# A nanobody against a GNAT acetyltransferase from Jatrophihabitans

The starting design was a nanobody of 118 residues, modelled against a GNAT family acetyltransferase from Jatrophihabitans.

Target sequence: MPGPGSAPSYAGSVRFVIEPRPYSDPDVVRLVAEVQQLYVEMYGGPDAAAVVDDEFSPPQGLMLVGLLEDVAVAMGGWRRLPDGSAEIKRMYVSVAAQRRGLGRLVLAEVERTAAAAGVEQLVLNTGPHQHAAIALYEAEGYRPYPAFGHYADHGDALFFAKPLGTGAVS

Starting nanobody: EVQLVESGGGLVQPGGSLRLSCAASDYTFSDYVFGWYRQAPGKGREFVAAIDIDGDTYYADSVKGRFTISRDNSKNTVYLQMNSLRAEDTAVYYCAAKSRGQYFFTYWGQGTQVTVSS

The predicted pose of the binder on its target:
């Protein structure tokens, strides 16, 4: 029975908490390895993203981890782009923890923290076979968005964006 | 569009070593993720190893500690060093590549045969 935002929630009798972590945190490293292995299974290899030092640290970005009873099972982050938007990266819920609405809770916290940091738009890309992720983004108000620069018409990635209100933080 | 040509396959005894090469024809070699796959007779194509743009490497569990993928951007070449070879490593090995905006590998070589037999 998870609740919204950063406040503790319960999934049945199990508490769920979302909190910031450095990208180098051992739990983040493990979850990244898990999602890269999922991409190997789904697409035949890791994603083509490069990560530079501190991209997911304030003020450039943020990495969030979701914990069930102190066990890290979910993550998601955002990093600023040169145009004033921010890119969502590393959205993932472990297989054992799926179908509990945890992805939506992490996404909501990504949105809240990005908006609090003054981000006016979130953008993302996802693979064409990540149907659950696509459905989640569409349900949460993300809309198709043109591929950035040199990626237009050349790849299989799907791009989405959602505007955020700068004064919407409560 | 990158073109990929594998070489280095052959017959080798169990416990032996072999190095596969994959020559790539694209001037933007450093912008690609590369992978090696294999297909044994009567089986589906199986992931072996990958190396990303940053040089991080990924391996199937069945080959960890025995195989090493590497890339040499100055020669536009990807390598698979295969050590401690076993009969179950017998397969056609394929080089594959993808770039940013591609989740699936879209460029494939013709394959090179590796046979491990006593």
């Amino acid at each position: 029975m998870p609740g919204p935002g950063s406040a503790p929630s319960y999934a049945g009798s199990v508490r769920f908490v979302i909190e910031p972590r450095p990208y180098s945190d051992p739990d983040v490293v493990r979850l990244v390895a898990e999602v890269q292995q999922l991409y190997v299974e789904m697409y035949g290899g890791p994603d083509a993203a490069a990560v530079v030092d501190d991209e997911f640290s304030p003020p450039q970005g943020l990495m969030l981890v979701g914990l069930l009873e102190d066990v890290a099972v979910a993550m998601g982050g955002w990093r600023r782009l040169p145009d004033g938007s921010a890119e969502i990266k590393r959205m993932y819920v472990s297989v054992a923890a799926q179908r509990r609405g945890l992805g939506r809770l992490v996404l909501a916290e990504v949105e809240r923290t990005a908006a609090a940091a003054g981000v006016e738009q979130l953008v993302l890309n996802t693979g064409p076979h990540q149907h659950a992720a696509i459905a989640l983004y569409e349900a949460e108000g993300y809309r198709p968005y043109p591929a950035f620069g040199h990626y237009a018409d050349h790849g299989d990635a799907l791009f989405f964006a959602k505007p955020l209100g700068t004064g919407a933080v409560s | 569009e990158v073109q990929l040509v594998e070489s280095g396959g052959g017959l080798v005894q169990p416990g032996g070593s072999l190095r596969l090469s994959c020559a790539a024809s694209d001037y933007t070699f450093s912008d690609y993720v590369f992978g090696w796959y294999r297909q044994a007779p009567g089986k589906g194509r199986e992931f072996v190893a990958a190396i990303d743009i940053d040089g991080d490497t990924y391996y199937a569990d069945s080959v960890k500690g025995r195989f090493t993928i590497s890339r040499d951007n100055s020669k536009n070449t990807v390598y698979l060093q295969m050590n401690s070879l076993r009969a179950e490593d017998t397969a056609v090995y394929y080089c594959a590549a993808k770039s940013r905006g591609q989740y699936f590998f879209t460029y494939w070589g013709q394959g090179t045969q590796v046979t491990v037999s006593s």

Residues are numbered sequentially along each chain, with no antibody numbering scheme. All structures and outcomes here were computed, and none was confirmed by experiment.

The nanobody sat across a target loop running from Gly44 to Ala50, which it met with CDR1, CDR2 and part of its framework. In its CDR3, Lys98 hydrogen-bonded to that loop's backbone, and Gly101 paired with the backbone of target Asp156 and Ala157. The aromatic residues Tyr103, Phe104 and Phe105 followed, lying around target Tyr43 and Gly44.

Each variant made one change to the working design, meaning the best design up to that point, and was compared with it.

## Along CDR3

Variant Arg100Asp brought a gain in predicted affinity. The arginine had rested against target Tyr151, whereas the shorter aspartate only grazed Ala48 and His150. Elsewhere, binder Gln102 reached target His154, and binder Ala50 left target Pro46. These contacts did not explain the gain, though shedding a long, positive side chain may have helped the loop settle. Asp100 entered the working design.

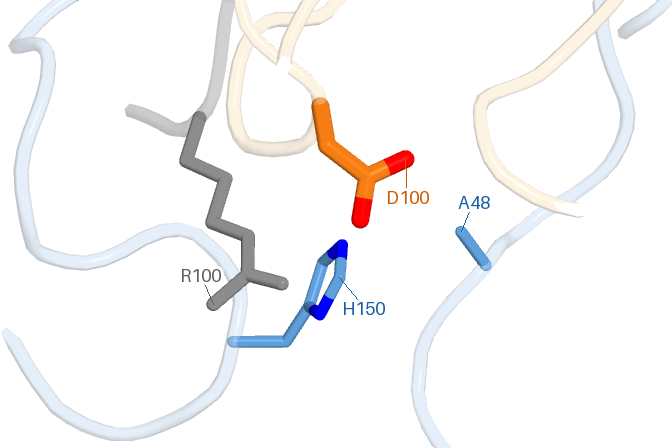
Arg100Asp near target Ala48 and His150, with the old binder laid onto the new pose, the old side chain gray, the new one orange and target residues blue. Each close-up shows one of several predicted models, with close polar atoms joined by dashes; a bond that most other predictions lack is treated as absent in the text.

In mutant Phe105Tyr, predicted target binding was preserved. Both rings lay against target Gly44, and the tyrosine added a hydrogen bond to its backbone. Binder Lys64 also bonded to target Gln37. A new hydrogen bond often only replaces one to water, which may be why these brought no clear benefit. Phe105 stayed.

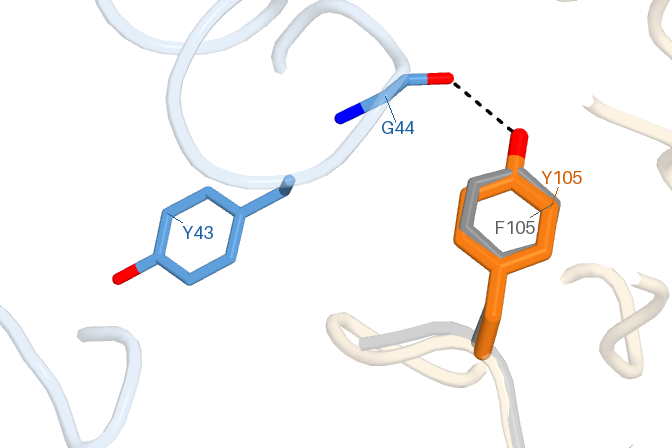
Phe105Tyr beside target Tyr43 and Gly44.

For the Phe104Tyr variant, predicted affinity relative to the working design rose. The phenylalanine had touched target Tyr43, Pro128 and His129. Tyrosine kept Tyr43, His129 and the backbone bond to target Asp156, and it added a hydrogen bond to His129. That polar partner plausibly outweighed the lost contacts with Pro128 and between binder Gln102 and target His154. Tyr104 was carried forward.

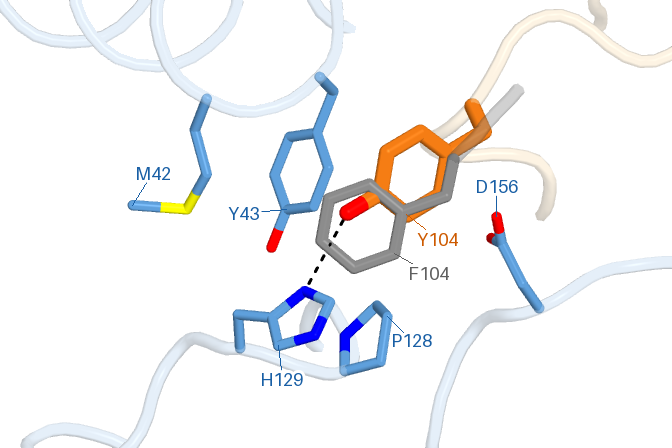
Phe104Tyr among target Met42, Tyr43, Pro128, His129 and Asp156.

Variant Tyr103Asn produced a large loss of predicted affinity. The tyrosine had nestled among target Tyr43, Thr126, Gly127, Pro128 and Ala157 while hydrogen-bonding to Asn125. Asparagine kept Tyr43 and the backbone bond to Asp156, and even made another bond to Asp156, but it gave up the rest. The nanobody shifted, pulling its Val33 and Tyr37 off their partners in the target loop. The large ring had apparently anchored the pose, and Tyr103 was retained.

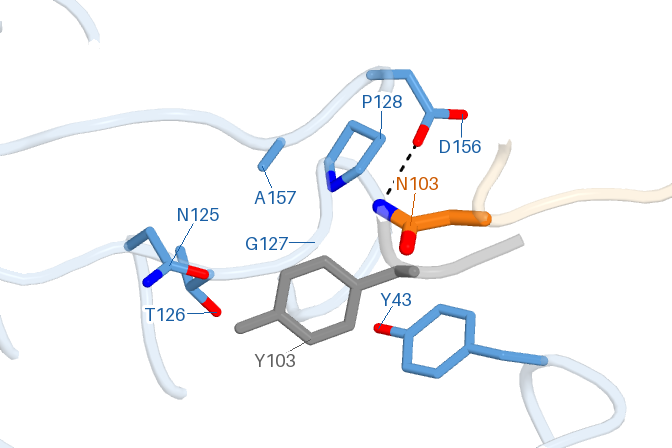
Tyr103Asn with target Tyr43, Asn125 to Pro128, Asp156 and Ala157.

## The CDR2 flank and the middle of CDR3

In mutant Tyr58Phe, modelled binding was maintained. This CDR2 residue lay against target Gln36, Val40 and Pro46 with or without its hydroxyl, so the ring seemed to supply the useful contact. The working design kept Tyr58.

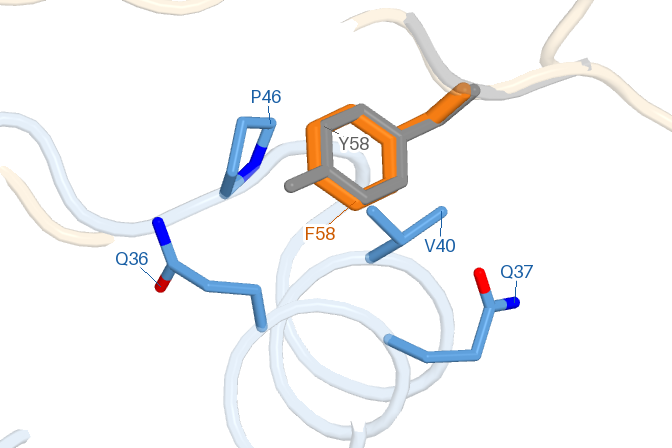
Tyr58Phe against target Gln36, Gln37, Val40 and Pro46.

For the Tyr103Pro variant, predicted affinity fell sharply. The complex could not be modelled with confidence, leaving no new contacts to interpret. Proline lacks both the aromatic ring that had reached into the target and a backbone amide hydrogen, and it restricts a loop's shape. Any of these could have mattered, and the change was dropped.

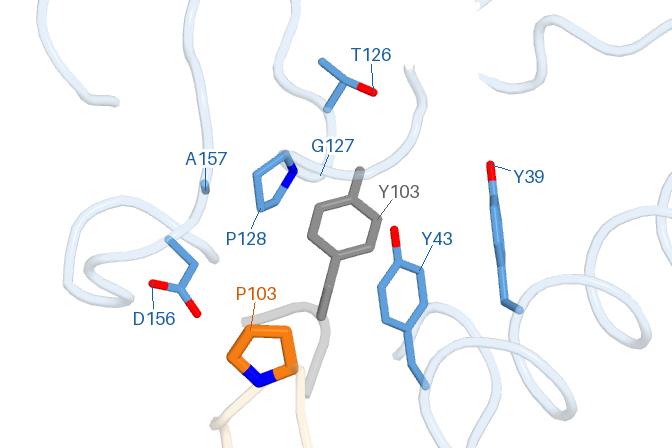
Tyr103Pro with target Tyr39, Tyr43, Thr126 to Pro128, Asp156 and Ala157.

Variant Asp100Val led to a loss of predicted affinity. In the working design the aspartate now touched target Ala49. Valine met Ala48 and Tyr151 instead, while binder Ser99 lost its own contact with Tyr151. Both arginine and valine had leaned on Tyr151 and both trailed aspartate, suggesting that a short, polar side chain suited this position better. Asp100 remained.

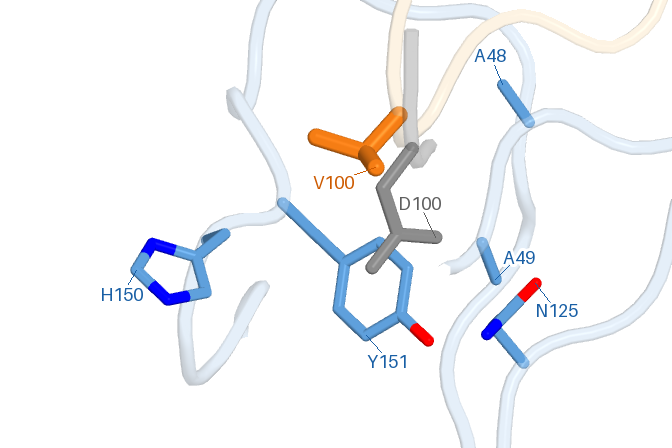
Asp100Val near target Ala48, Ala49, Asn125, His150 and Tyr151.

In mutant Tyr103Ser, computed binding was greatly diminished. Like asparagine, serine touched target Tyr43 and bonded to Asp156, but it lost the stretch from Asn125 to Pro128, along with Ala157. The pose shifted in much the same way. A small hydroxyl-bearing residue evidently could not stand in for the whole tyrosine, which stayed.

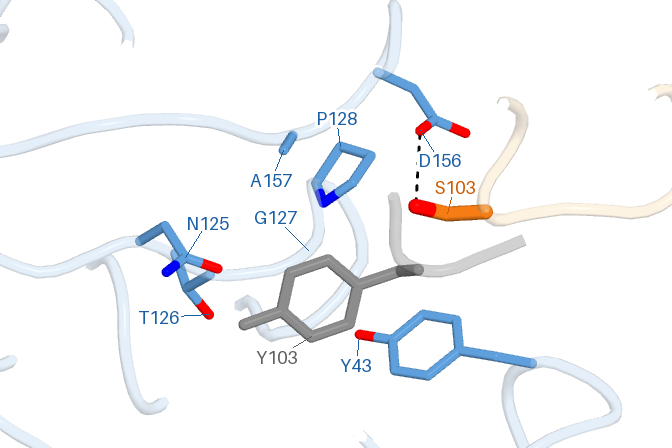
Tyr103Ser with target Tyr43, Asn125 to Pro128, Asp156 and Ala157.

## Around the target's Gly44 and Pro46

For the Val33Pro variant, predicted affinity dropped steeply. This CDR1 valine had covered target Pro46 and Ala48, and proline kept only Ala48. Binder Ala50 picked up Pro46, but binder Lys98 no longer pressed against target Gly45, and binder Ser99 left target Tyr151. Proline may have disturbed the local backbone as well as removing a snug hydrophobic contact. Val33 was kept.

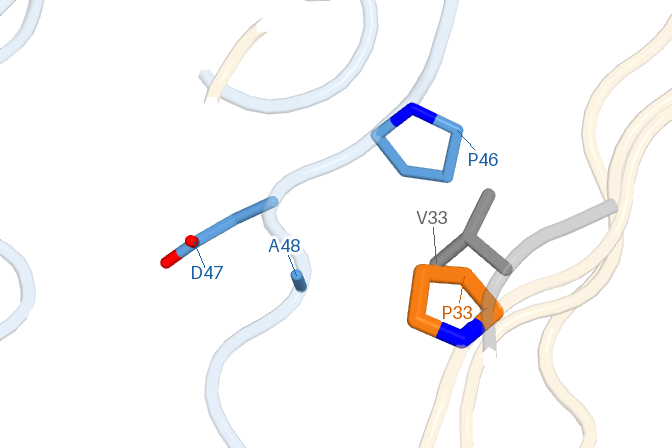
Val33Pro beside target Pro46, Asp47 and Ala48.

Variant Phe105Ile gave a large loss of predicted affinity. The phenylalanine lay across target Gly44 and Gly45, while isoleucine only brushed Tyr43 and Gly44. Binder Asp52 and Ser99 also lost contact with target Pro46 and Tyr151, respectively. Glycines leave their backbone exposed, and a flat ring probably covers that surface better than a branched chain does. The change was discarded.

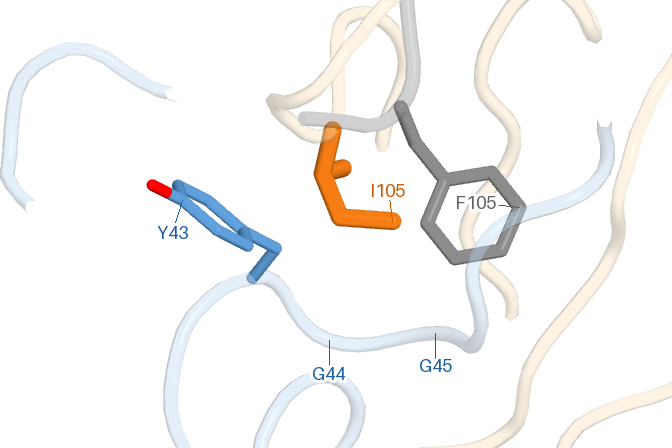
Phe105Ile beside target Tyr43, Gly44 and Gly45.

## Facing the target's Tyr151 and His154

In mutant Gln102Lys, predicted binding was diminished. The glutamine had only skimmed target His154, Gly155 and Asp156, and lysine made firmer contact with His154. However, the nanobody moved. The backbone of its Tyr59 and Asp61 bonded to target Gln37 and Glu41, while its Val33 and Tyr37 lost their hold on the target loop. The local contact seemed to come at the cost of the wider fit, so Gln102 stayed.

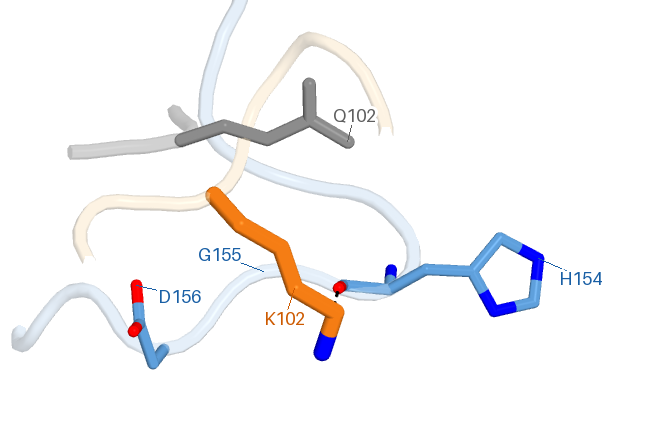
Gln102Lys near target His154, Gly155 and Asp156.

For the Ser99Gly variant, predicted affinity rose. Serine had rested on target Tyr151, whereas glycine made only glancing contact with it and Ala48. Binder Gln102 now lay against Tyr151, although binder Asp100 came close to the similarly charged target Asp47. Glycine's small size and backbone freedom may have let CDR3 arrange itself more favorably around Tyr151. Gly99 joined the working design.

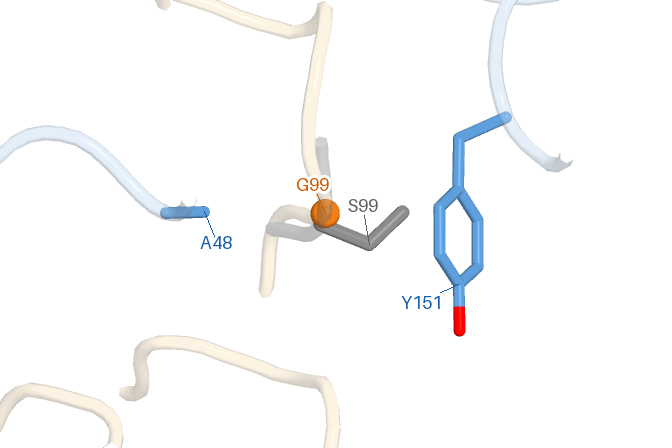
Ser99Gly near target Ala48 and Tyr151.

## Along the target's Gly44 to Ala50 loop

Variant Ile53Val left predicted affinity about level. This CDR2 position exchanged a contact with target Ala48 for one with target Ala50. One small hydrophobic contact apparently served as well as the other, and Ile53 remained.

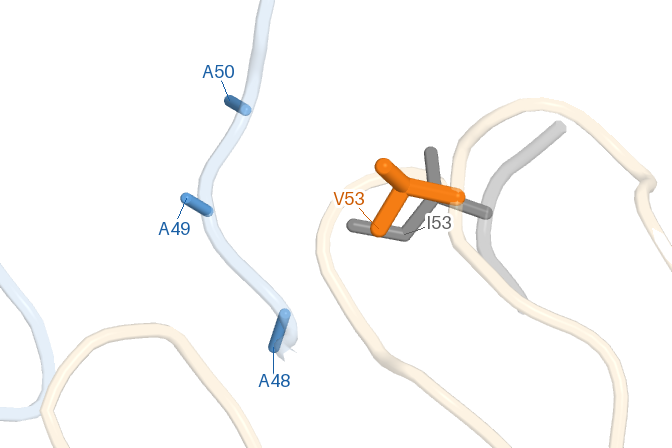
Ile53Val beside target Ala48, Ala49 and Ala50.

In mutant Phe105Trp, modelled binding was severely weakened. Tryptophan lost the close fit over target Gly44 and Gly45 and merely grazed Tyr43 and Gly44. The pose shifted, separating binder Thr28 and Tyr32 from target Tyr151, and binder Val33 from target Pro46. Since tyrosine had been tolerated, the double ring was probably too bulky. Phe105 was retained.

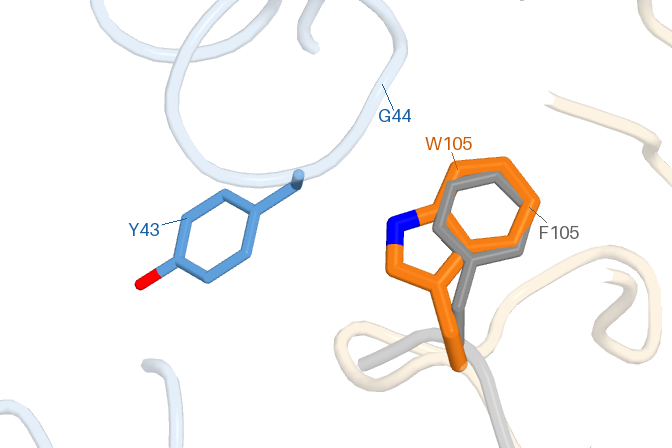
Phe105Trp by target Tyr43 and Gly44, with the old binder laid onto the new pose.

For the Phe105Gln variant, predicted affinity fell a long way. No reliable pose emerged, so its contacts could not be read. A flexible, polar side chain presumably could not replace the ring over the target's glycines, consistent with only tyrosine having matched phenylalanine here. The change was not adopted.

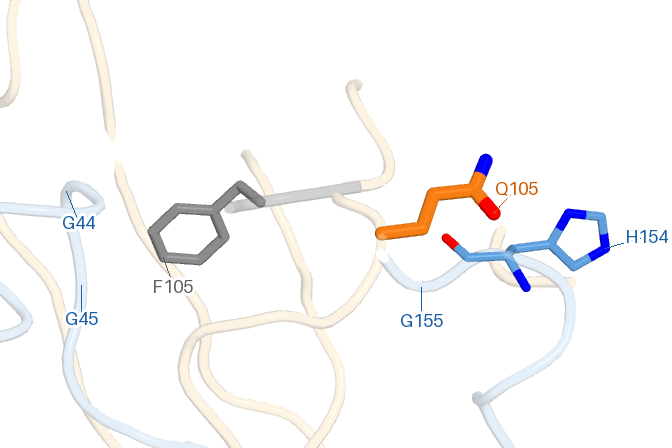
Phe105Gln laid onto the earlier design's pose, with target Gly44, Gly45, His154 and Gly155.

## The whole interface

The best design overall combined Arg100Asp, Phe104Tyr and Ser99Gly. Its predicted binding was far better than that of the starting design, and its interface was modelled with confidence.

Final nanobody: EVQLVESGGGLVQPGGSLRLSCAASDYTFSDYVFGWYRQAPGKGREFVAAIDIDGDTYYADSVKGRFTISRDNSKNTVYLQMNSLRAEDTAVYYCAAKGDGQYYFTYWGQGTQVTVSS

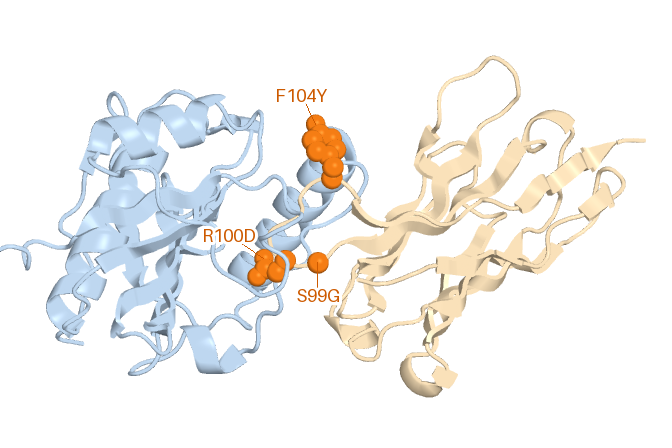
The final complex, with the target pale blue, the binder pale orange and the side chains that differ from the start as orange spheres.

The predictions favored a binder built around three aromatic CDR3 residues. Position 103 called for tyrosine, reaching between target Tyr43 and the stretch from Asn125 to Pro128. Position 104 did better with tyrosine, which could hydrogen-bond to target His129. Position 105 needed a single flat ring, phenylalanine or tyrosine, over target Gly44.

Just before these, the predictions preferred glycine at 99, aspartate at 100 and glutamine at 102. That Gln102 met target Tyr151 in the final design, as did binder Thr28, Asp31 and Tyr32. Asp100 ended up near target Asp47 and Glu87, so its advantage is hard to attribute to charge attraction. Binder Val33 was favored over target Pro46 and Ala48, while position 53 accepted isoleucine or valine and position 58 tyrosine or phenylalanine. Binder Tyr37, Lys98 and Gly101 supplied hydrogen bonds to the target backbone but were never varied.

The models argued against proline at 33 or 103, small polar residues at 103, arginine or valine at 100, lysine at 102, and branched, oversized or flexible polar side chains at 105. Above all, they favored keeping the rings at 103 and 105 seated while the binder held its grip on the target's Gly44 to Ala50 loop.